User: The target is a bacterial EVE domain-containing protein.

Target sequence: MAKYWLIKSEPDVYSIDDLQKDKKTFWDGVRNYQARNFMRDEMKKGDQVIFYHSNTEPPGAVGICEVVKEGYPDFTAFDPDDKHYDPKSKEDNPTWIMVDVKFVKKFNNPVSIPEIKENPKLKNMKLVQRGNRLSVMPVTKTEFDEIVKMGK

Starting minibinder sequence: NEMYERMAKMLEEMIIIAEEMQEMIGDQGYTPENLKKIDALDKFIQILQKMIQIVTEMEEEAKAAEAANQ

Predicted starting complex, target first:
Amino acid sequence: MAKYWLIKSEPDVYSIDDLQKDKKTFWDGVRNYQARNFMRDEMKKGDQVIFYHSNTEPPGAVGICEVVKEGYPDFTAFDPDDKHYDPKSKEDNPTWIMVDVKFVKKFNNPVSIPEIKENPKLKNMKLVQRGNRLSVMPVTKTEFDEIVKMGK
Amino acid sequence: NEMYERMAKMLEEMIIIAEEMQEMIGDQGYTPENLKKIDALDKFIQILQKMIQIVTEMEEEAKAAEAANQ
């Protein structure tokens, strides 16, 4: 059964437009263990993913991407010159995981965080729960479909 | 109500502390023992996240009950 996800990206670092141009990308730099476990253990090829712009004005869901390569070692953890370098992670026992995603759709109407918070169908979405600090998280099919409907 | 807000805030602070502990343990190296500690803390964080969800639901139920009495 296909699962649904949301990933966060700062648009000044990597935007939905960048993904559209690239067509696909590796999703590197995740350094939270819970988020890493989602990518390592649960994300599967073909899963649908909300692309969310964080740390911008306004933050919001801006499009959809799709998992095209399942969890594999995040190579940026091994490069001392990379901002995501982790000297404790070794190639023979890598700590950090990434997936590859491909562009599916850019929304005509970005779905802002206030609009998400106001929608009763989205009230239990992990994205809007207090204490949630995840950059990769699950969403339900109902939540995914509602975001797509709002974004067109 | 202020009680639910304080409970949720304390739980959020516990999550931050647990994440800081994971980083401190990781900084000592990814030995099998340390990886077990990091995993245990991840499970603890998941419990705290569920507790915040429960507190949020209780606050909503209290607000709904209060509105029904007006």

Every structure and binding outcome discussed here is computed rather than measured.

The first variant is I16D+Y30K. Binder Ile16 grazes target Arg133, while binder Tyr30 hydrogen-bonds to target Asp86 and rests against Lys88, Ser89 and Thr95. Would it bind any differently from its parent, the starting design?

Model: Yes, it is predicted to bind more weakly, with no reliable placement on the target. Losing the tyrosine's contacts may contribute, but either substitution could be responsible.

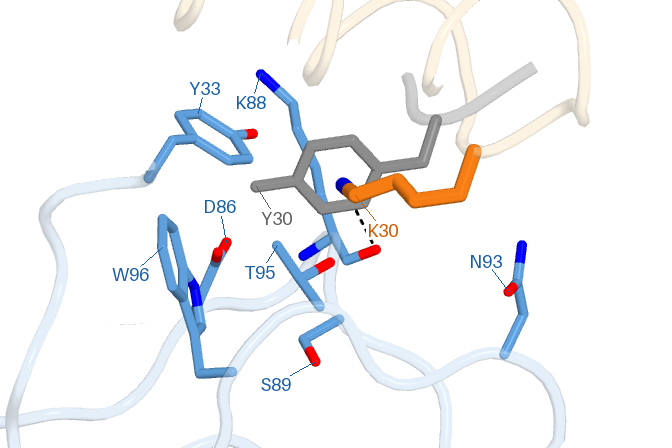
Y30K near target Asp86, Lys88 and Thr95, with the old side chain gray, the new one orange and target residues blue. Only one of the repeated predictions is pictured each time, with dashes for its possible hydrogen bonds; only those that persist from model to model count as bonds in the text.

User: Binder Glu12 forms a salt bridge with target Arg130 and also touches Gly131. Would E12R strengthen the grip?

Model: No, the predicted grip weakens, and the binding arrangement is uncertain. Reversing the charge probably turns attraction to target Arg130 into repulsion.

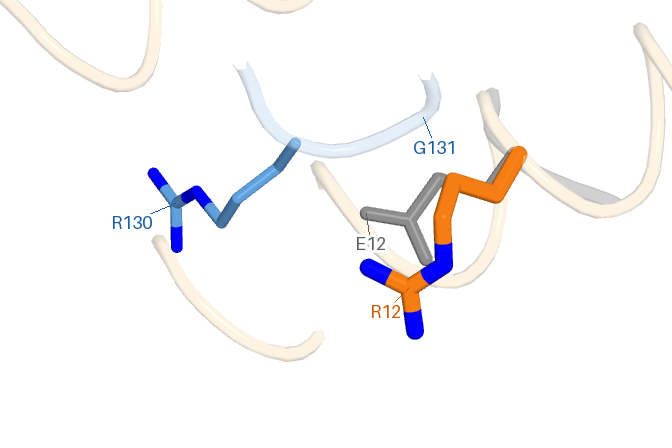
E12R beside target Arg130 and Gly131.

User: Gly26, late in the binder's first helix, just brushes target Lys88. Is G26W an upgrade?

Model: No, it is a predicted downgrade, with no dependable pose. Tryptophan may be too bulky for a spot that previously held no side chain.

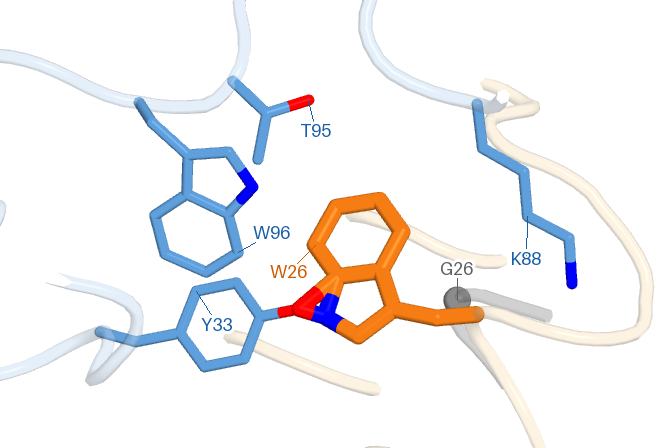
G26W with target Tyr33, Lys88 and Trp96.

User: Binder Gln22 lies against target Tyr33, and binder Ile52 against target Arg130. Does Q22I+I52E strengthen binding?

Model: No, modelled binding gets weaker. A glutamate near an arginine might seem attractive, but there is no trustworthy pose to show such a pairing or to reveal which substitution hurts.

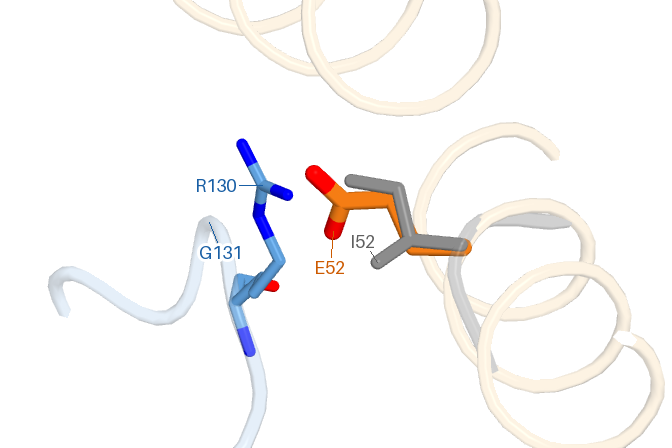
I52E, overlaid on the parent's pose, near target Arg130 and Gly131.

User: Y30N replaces the binder's loop tyrosine, which contacts target Asp86, Lys88, Ser89 and Thr95. Is binding enhanced?

Model: Yes, predicted binding is greatly enhanced, and this becomes the parent. Binder Asn30 hydrogen-bonds to target Thr95 and Asn93, with the backbones of both chains involved at Asn93. The short amide seems to fit this target loop better than the ring does. Elsewhere, binder Glu19 gains a hydrogen bond to target Asn32, although binder Asp27 now sits near the similarly charged target Asp86.

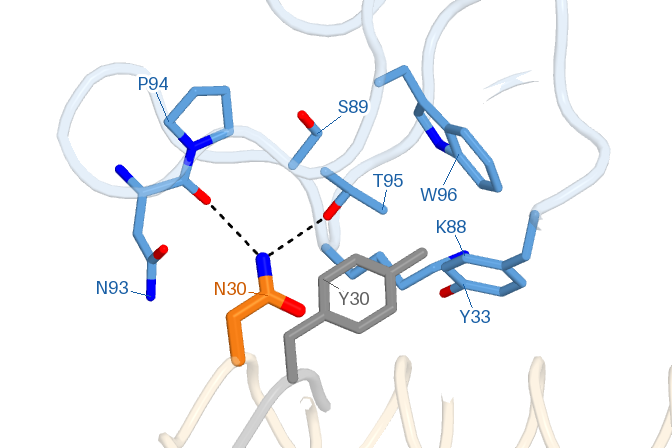
Y30N among target Lys88, Asn93 and Thr95.

User: N30H replaces that asparagine, the partner of target Asn93 and Thr95. Does binding go up, go down or stay flat?

Model: Down sharply in the prediction, leaving no convincing pose. Histidine can hydrogen-bond too, but its ring probably cannot reproduce asparagine's geometry.

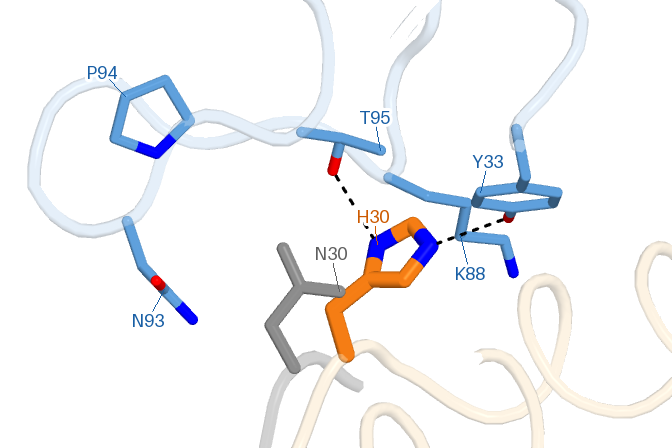
N30H beside target Asn93, Pro94 and Thr95.

User: Binder Glu19 hydrogen-bonds to target Asn32 and forms a salt bridge with Arg133; binder Gln49 hydrogen-bonds to target Gln34. Would E19K+Q49R bind any differently?

Model: Yes, it is expected to bind far more weakly. Its contacts are uncertain, but extra positive charge near target Arg133 is a plausible cause. The two substitutions' effects cannot be separated.

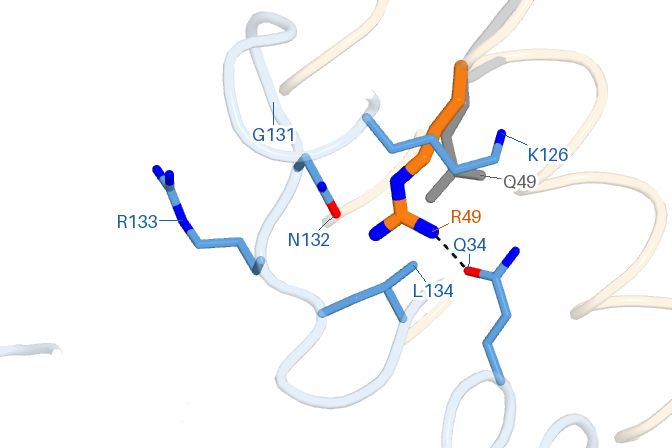
Q49R near target Gln34, Lys126 and Arg133.

User: Binder Glu12 pairs with target Arg130, and Ile38, in the binder's second helix, leans on target Tyr33. Would E12W+I38K tighten the grip?

Model: No, the computed grip is much weaker, and no reliable pose emerges. The variant removes both an acidic partner and a nonpolar contact, and either loss could matter.

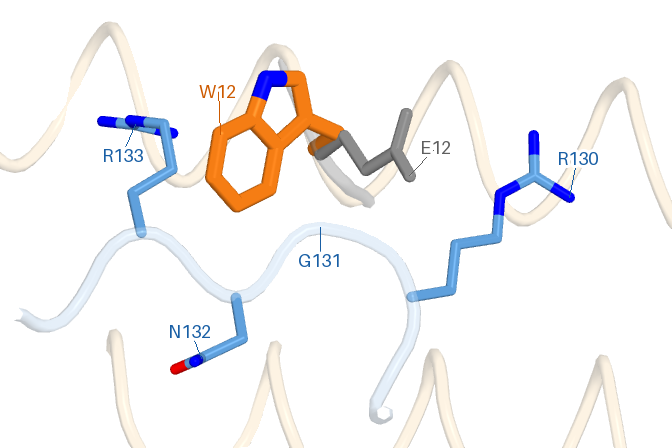
E12W, overlaid on the parent's pose, with target Arg130, Gly131 and Arg133.

User: Binder Glu5 makes a salt bridge with target Arg130, while binder Gly26 skims target Tyr33 and Lys88. Is E5P+G26A an upgrade?

Model: No, it is a downgrade in predicted binding. Binder Pro5 hardly reaches target Arg130, and binder Ala26 adds no real contact. Hydrogen bonds also disappear between binder Glu19 and target Asn32, and between binder Asn30 and the backbone of target Asn93. Proline may disturb the helix besides removing the charge, though alanine could share the blame.

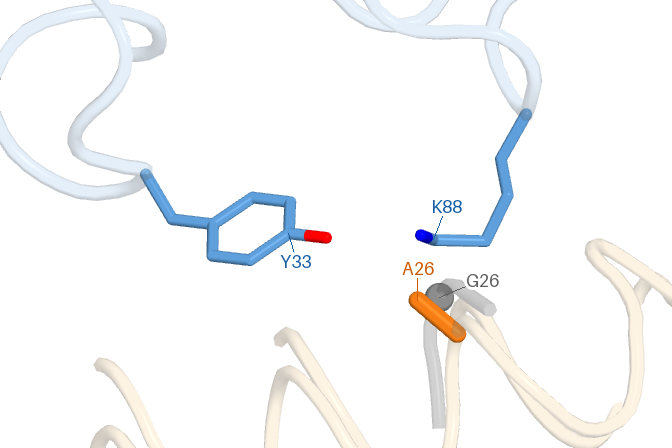
G26A next to target Tyr33 and Lys88.

User: Binder Ile16 lightly touches target Arg133, and binder Ile38 sits against target Tyr33. Does I16D+I38M strengthen binding?

Model: No, predicted binding gets far weaker, with no dependable contacts to explain why. Both variants containing I16D lose ground, perhaps because aspartate suits helices poorly, but it never appears alone.

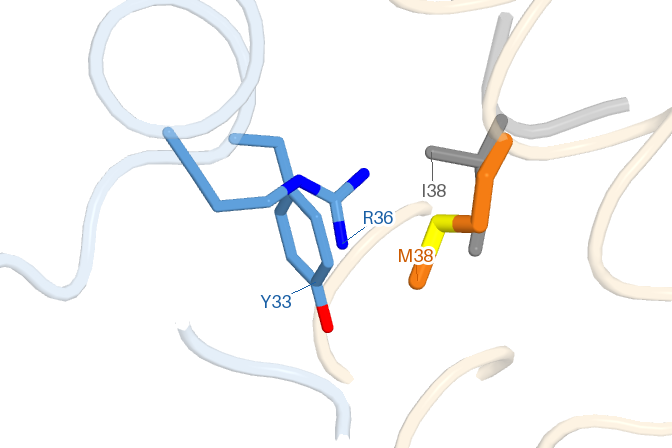
I38M near target Tyr33 and Arg36.

User: E12W+I38F again changes the binder residues touching target Arg130 and Tyr33. Is binding enhanced?

Model: No, it is greatly diminished in the prediction, and the pose is unresolved. Keeping position 38 nonpolar does not rescue E12W. Together with E12R, this suggests that binder Glu12 matters, although phenylalanine may also fit badly.

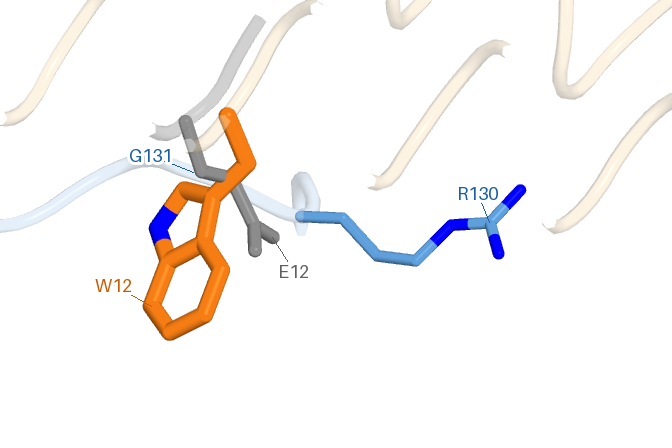
E12W beside target Arg130 and Gly131.

User: Binder Glu23 only grazes target Tyr33 and Lys88, and binder Asp42 rests on target Gln34. Up, down or flat for E23Q+D42N?

Model: Up, by prediction, so both substitutions join the parent. Binder Gln23 hydrogen-bonds to target Lys88 and the backbone of Arg31, while binder Asn42 contacts target Tyr33 and Gln34. Binder Ile16 and Glu19 settle against target Arg133, though binder Glu12 leaves target Gly131. Neutral amides can donate hydrogen bonds where carboxylates cannot, which may explain the pair's benefit.

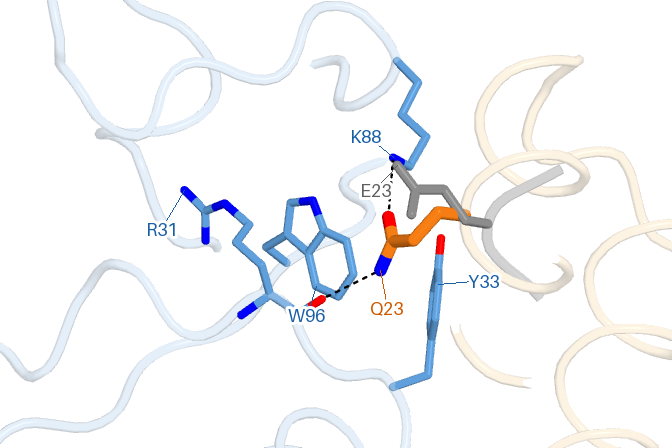
E23Q among target Arg31, Tyr33 and Lys88.

User: Gln53, in the binder's second helix, scarcely meets target Gln129. Would Q53L change binding?

Model: No, predicted binding is essentially the same, and the parent stays. Leucine does lie against target Gln129, but nonpolar contact with this polar residue apparently adds little.

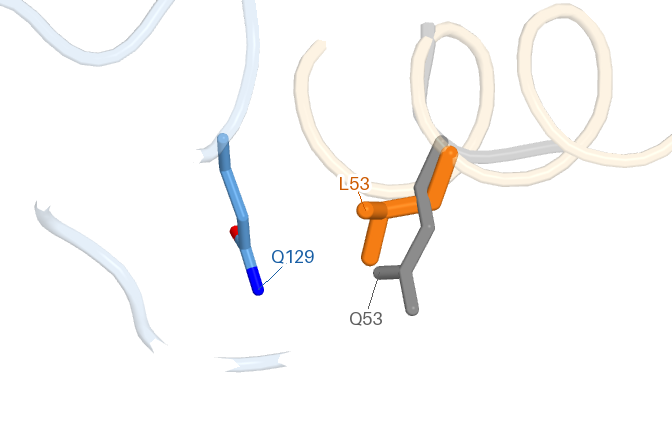
Q53L beside target Gln129.

User: Binder Glu5 pairs with target Arg130, and binder Gln23 hydrogen-bonds to target Arg31 and Lys88. Would E5T+Q23L strengthen the grip?

Model: No, the modelled grip weakens. Binder Leu23 trades those hydrogen bonds for contact with target Trp96. Target Arg130 hardly touches binder Thr5 and loses its salt bridge to binder Glu12, while gaining one to binder Glu59. The new contacts seem not to repay the lost polar ones.

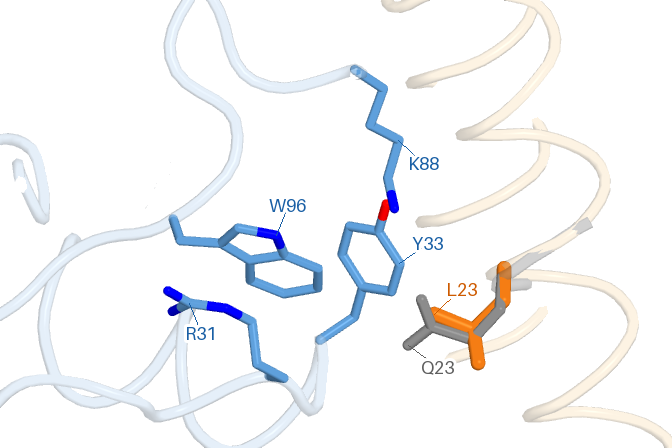
Q23L with target Arg31, Lys88 and Trp96.

User: Binder Ala8 touches target Arg130, and binder Asn42 touches target Tyr33 and Gln34. Is A8L+N42L an upgrade?

Model: Yes, it is a predicted upgrade and becomes the parent. Binder Leu8 rests on target Arg130, and binder Leu42 on target Gln34. Binder Gln49 gains a backbone hydrogen bond with target Gln129, binder Gln23 meets target Tyr33, and binder Glu12 regains target Gly131, though binder Glu19 packs less closely against target Arg133. The leucines may cover the nonpolar stems of their partners' side chains or stabilize the helices.

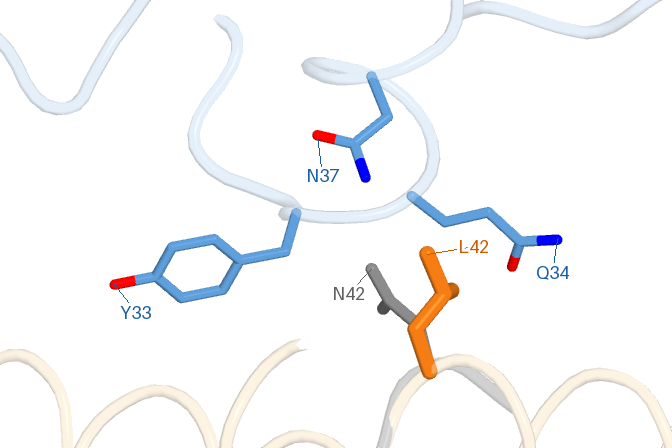
N42L near target Tyr33, Gln34 and Asn37.

User: Binder Ile16 lies against target Arg133, and binder Asn30 hydrogen-bonds to target Asn93 and Thr95. Does I16Y+N30Y strengthen binding?

Model: No, computed binding gets weaker. Binder Tyr16 keeps contact with target Arg133, while binder Tyr30 returns to target Asp86, Lys88, Ser89 and Thr95. The asparagine's hydrogen bonds vanish, as does the one from binder Glu19 to target Asn32. Undoing Y30N is the likely cause, though I16Y may contribute.

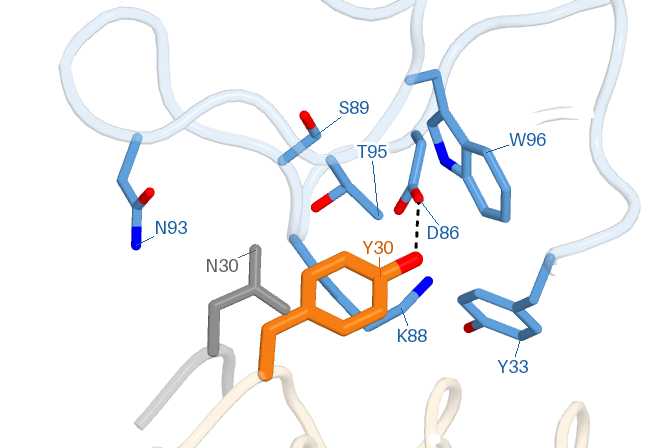
N30Y among target Asp86, Lys88, Asn93 and Thr95.

User: Binder Leu8 rests on target Arg130. Is binding enhanced by L8T?

Model: No, predicted binding is essentially unaltered, so leucine stays. Threonine still touches target Arg130. Binder Gln23 gains contact with target Trp96, while binder Glu12 loses its packing against target Arg130 and binder Gln49 its bond to target Gln129. Position 8 apparently does not need leucine, hinting that N42L matters more in the earlier pair.

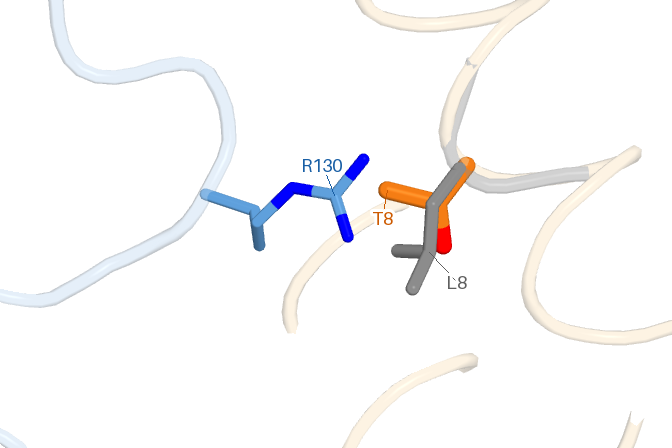
L8T beside target Arg130.

User: Which design is best overall?

Model: The one carrying A8L+E23Q+Y30N+D42L. It is predicted to bind far better than the starting design, and its interface is modelled with confidence.

Final sequence: NEMYERMLKMLEEMIIIAEEMQQMIGDQGNTPENLKKIDALLKFIQILQKMIQIVTEMEEEAKAAEAANQ

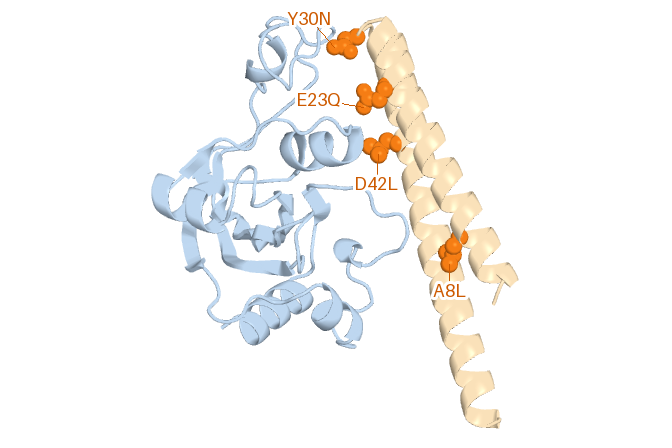
The final complex, with the target pale blue, the binder pale orange and side chains that differ from the start as orange spheres.

User: What does this target want from a binder?

Model: The predictions favor acidic side chains along the first helix facing the target's positive ones: binder Glu5 and Glu12 at target Arg130, binder Glu19 at target Arg133, and binder Asp27 at target Lys88. The clearest preference is for asparagine at binder position 30, hydrogen-bonding to target Asn93 and Thr95. Glutamines at binder positions 23 and 49 supply further hydrogen bonds.

Around these, the predictions favor aliphatic packing from binder Ile16, Ile38, Leu42 and Ile52 against target Arg133, Tyr33, Gln34 and Arg130, respectively, though that evidence comes from paired substitutions. Binder positions 8 and 53 look more tolerant. The predictions argue against positive charge facing the target's arginines, large rings at binder positions 26 and 30, and giving up salt bridges or hydrogen bonds merely for nonpolar contact.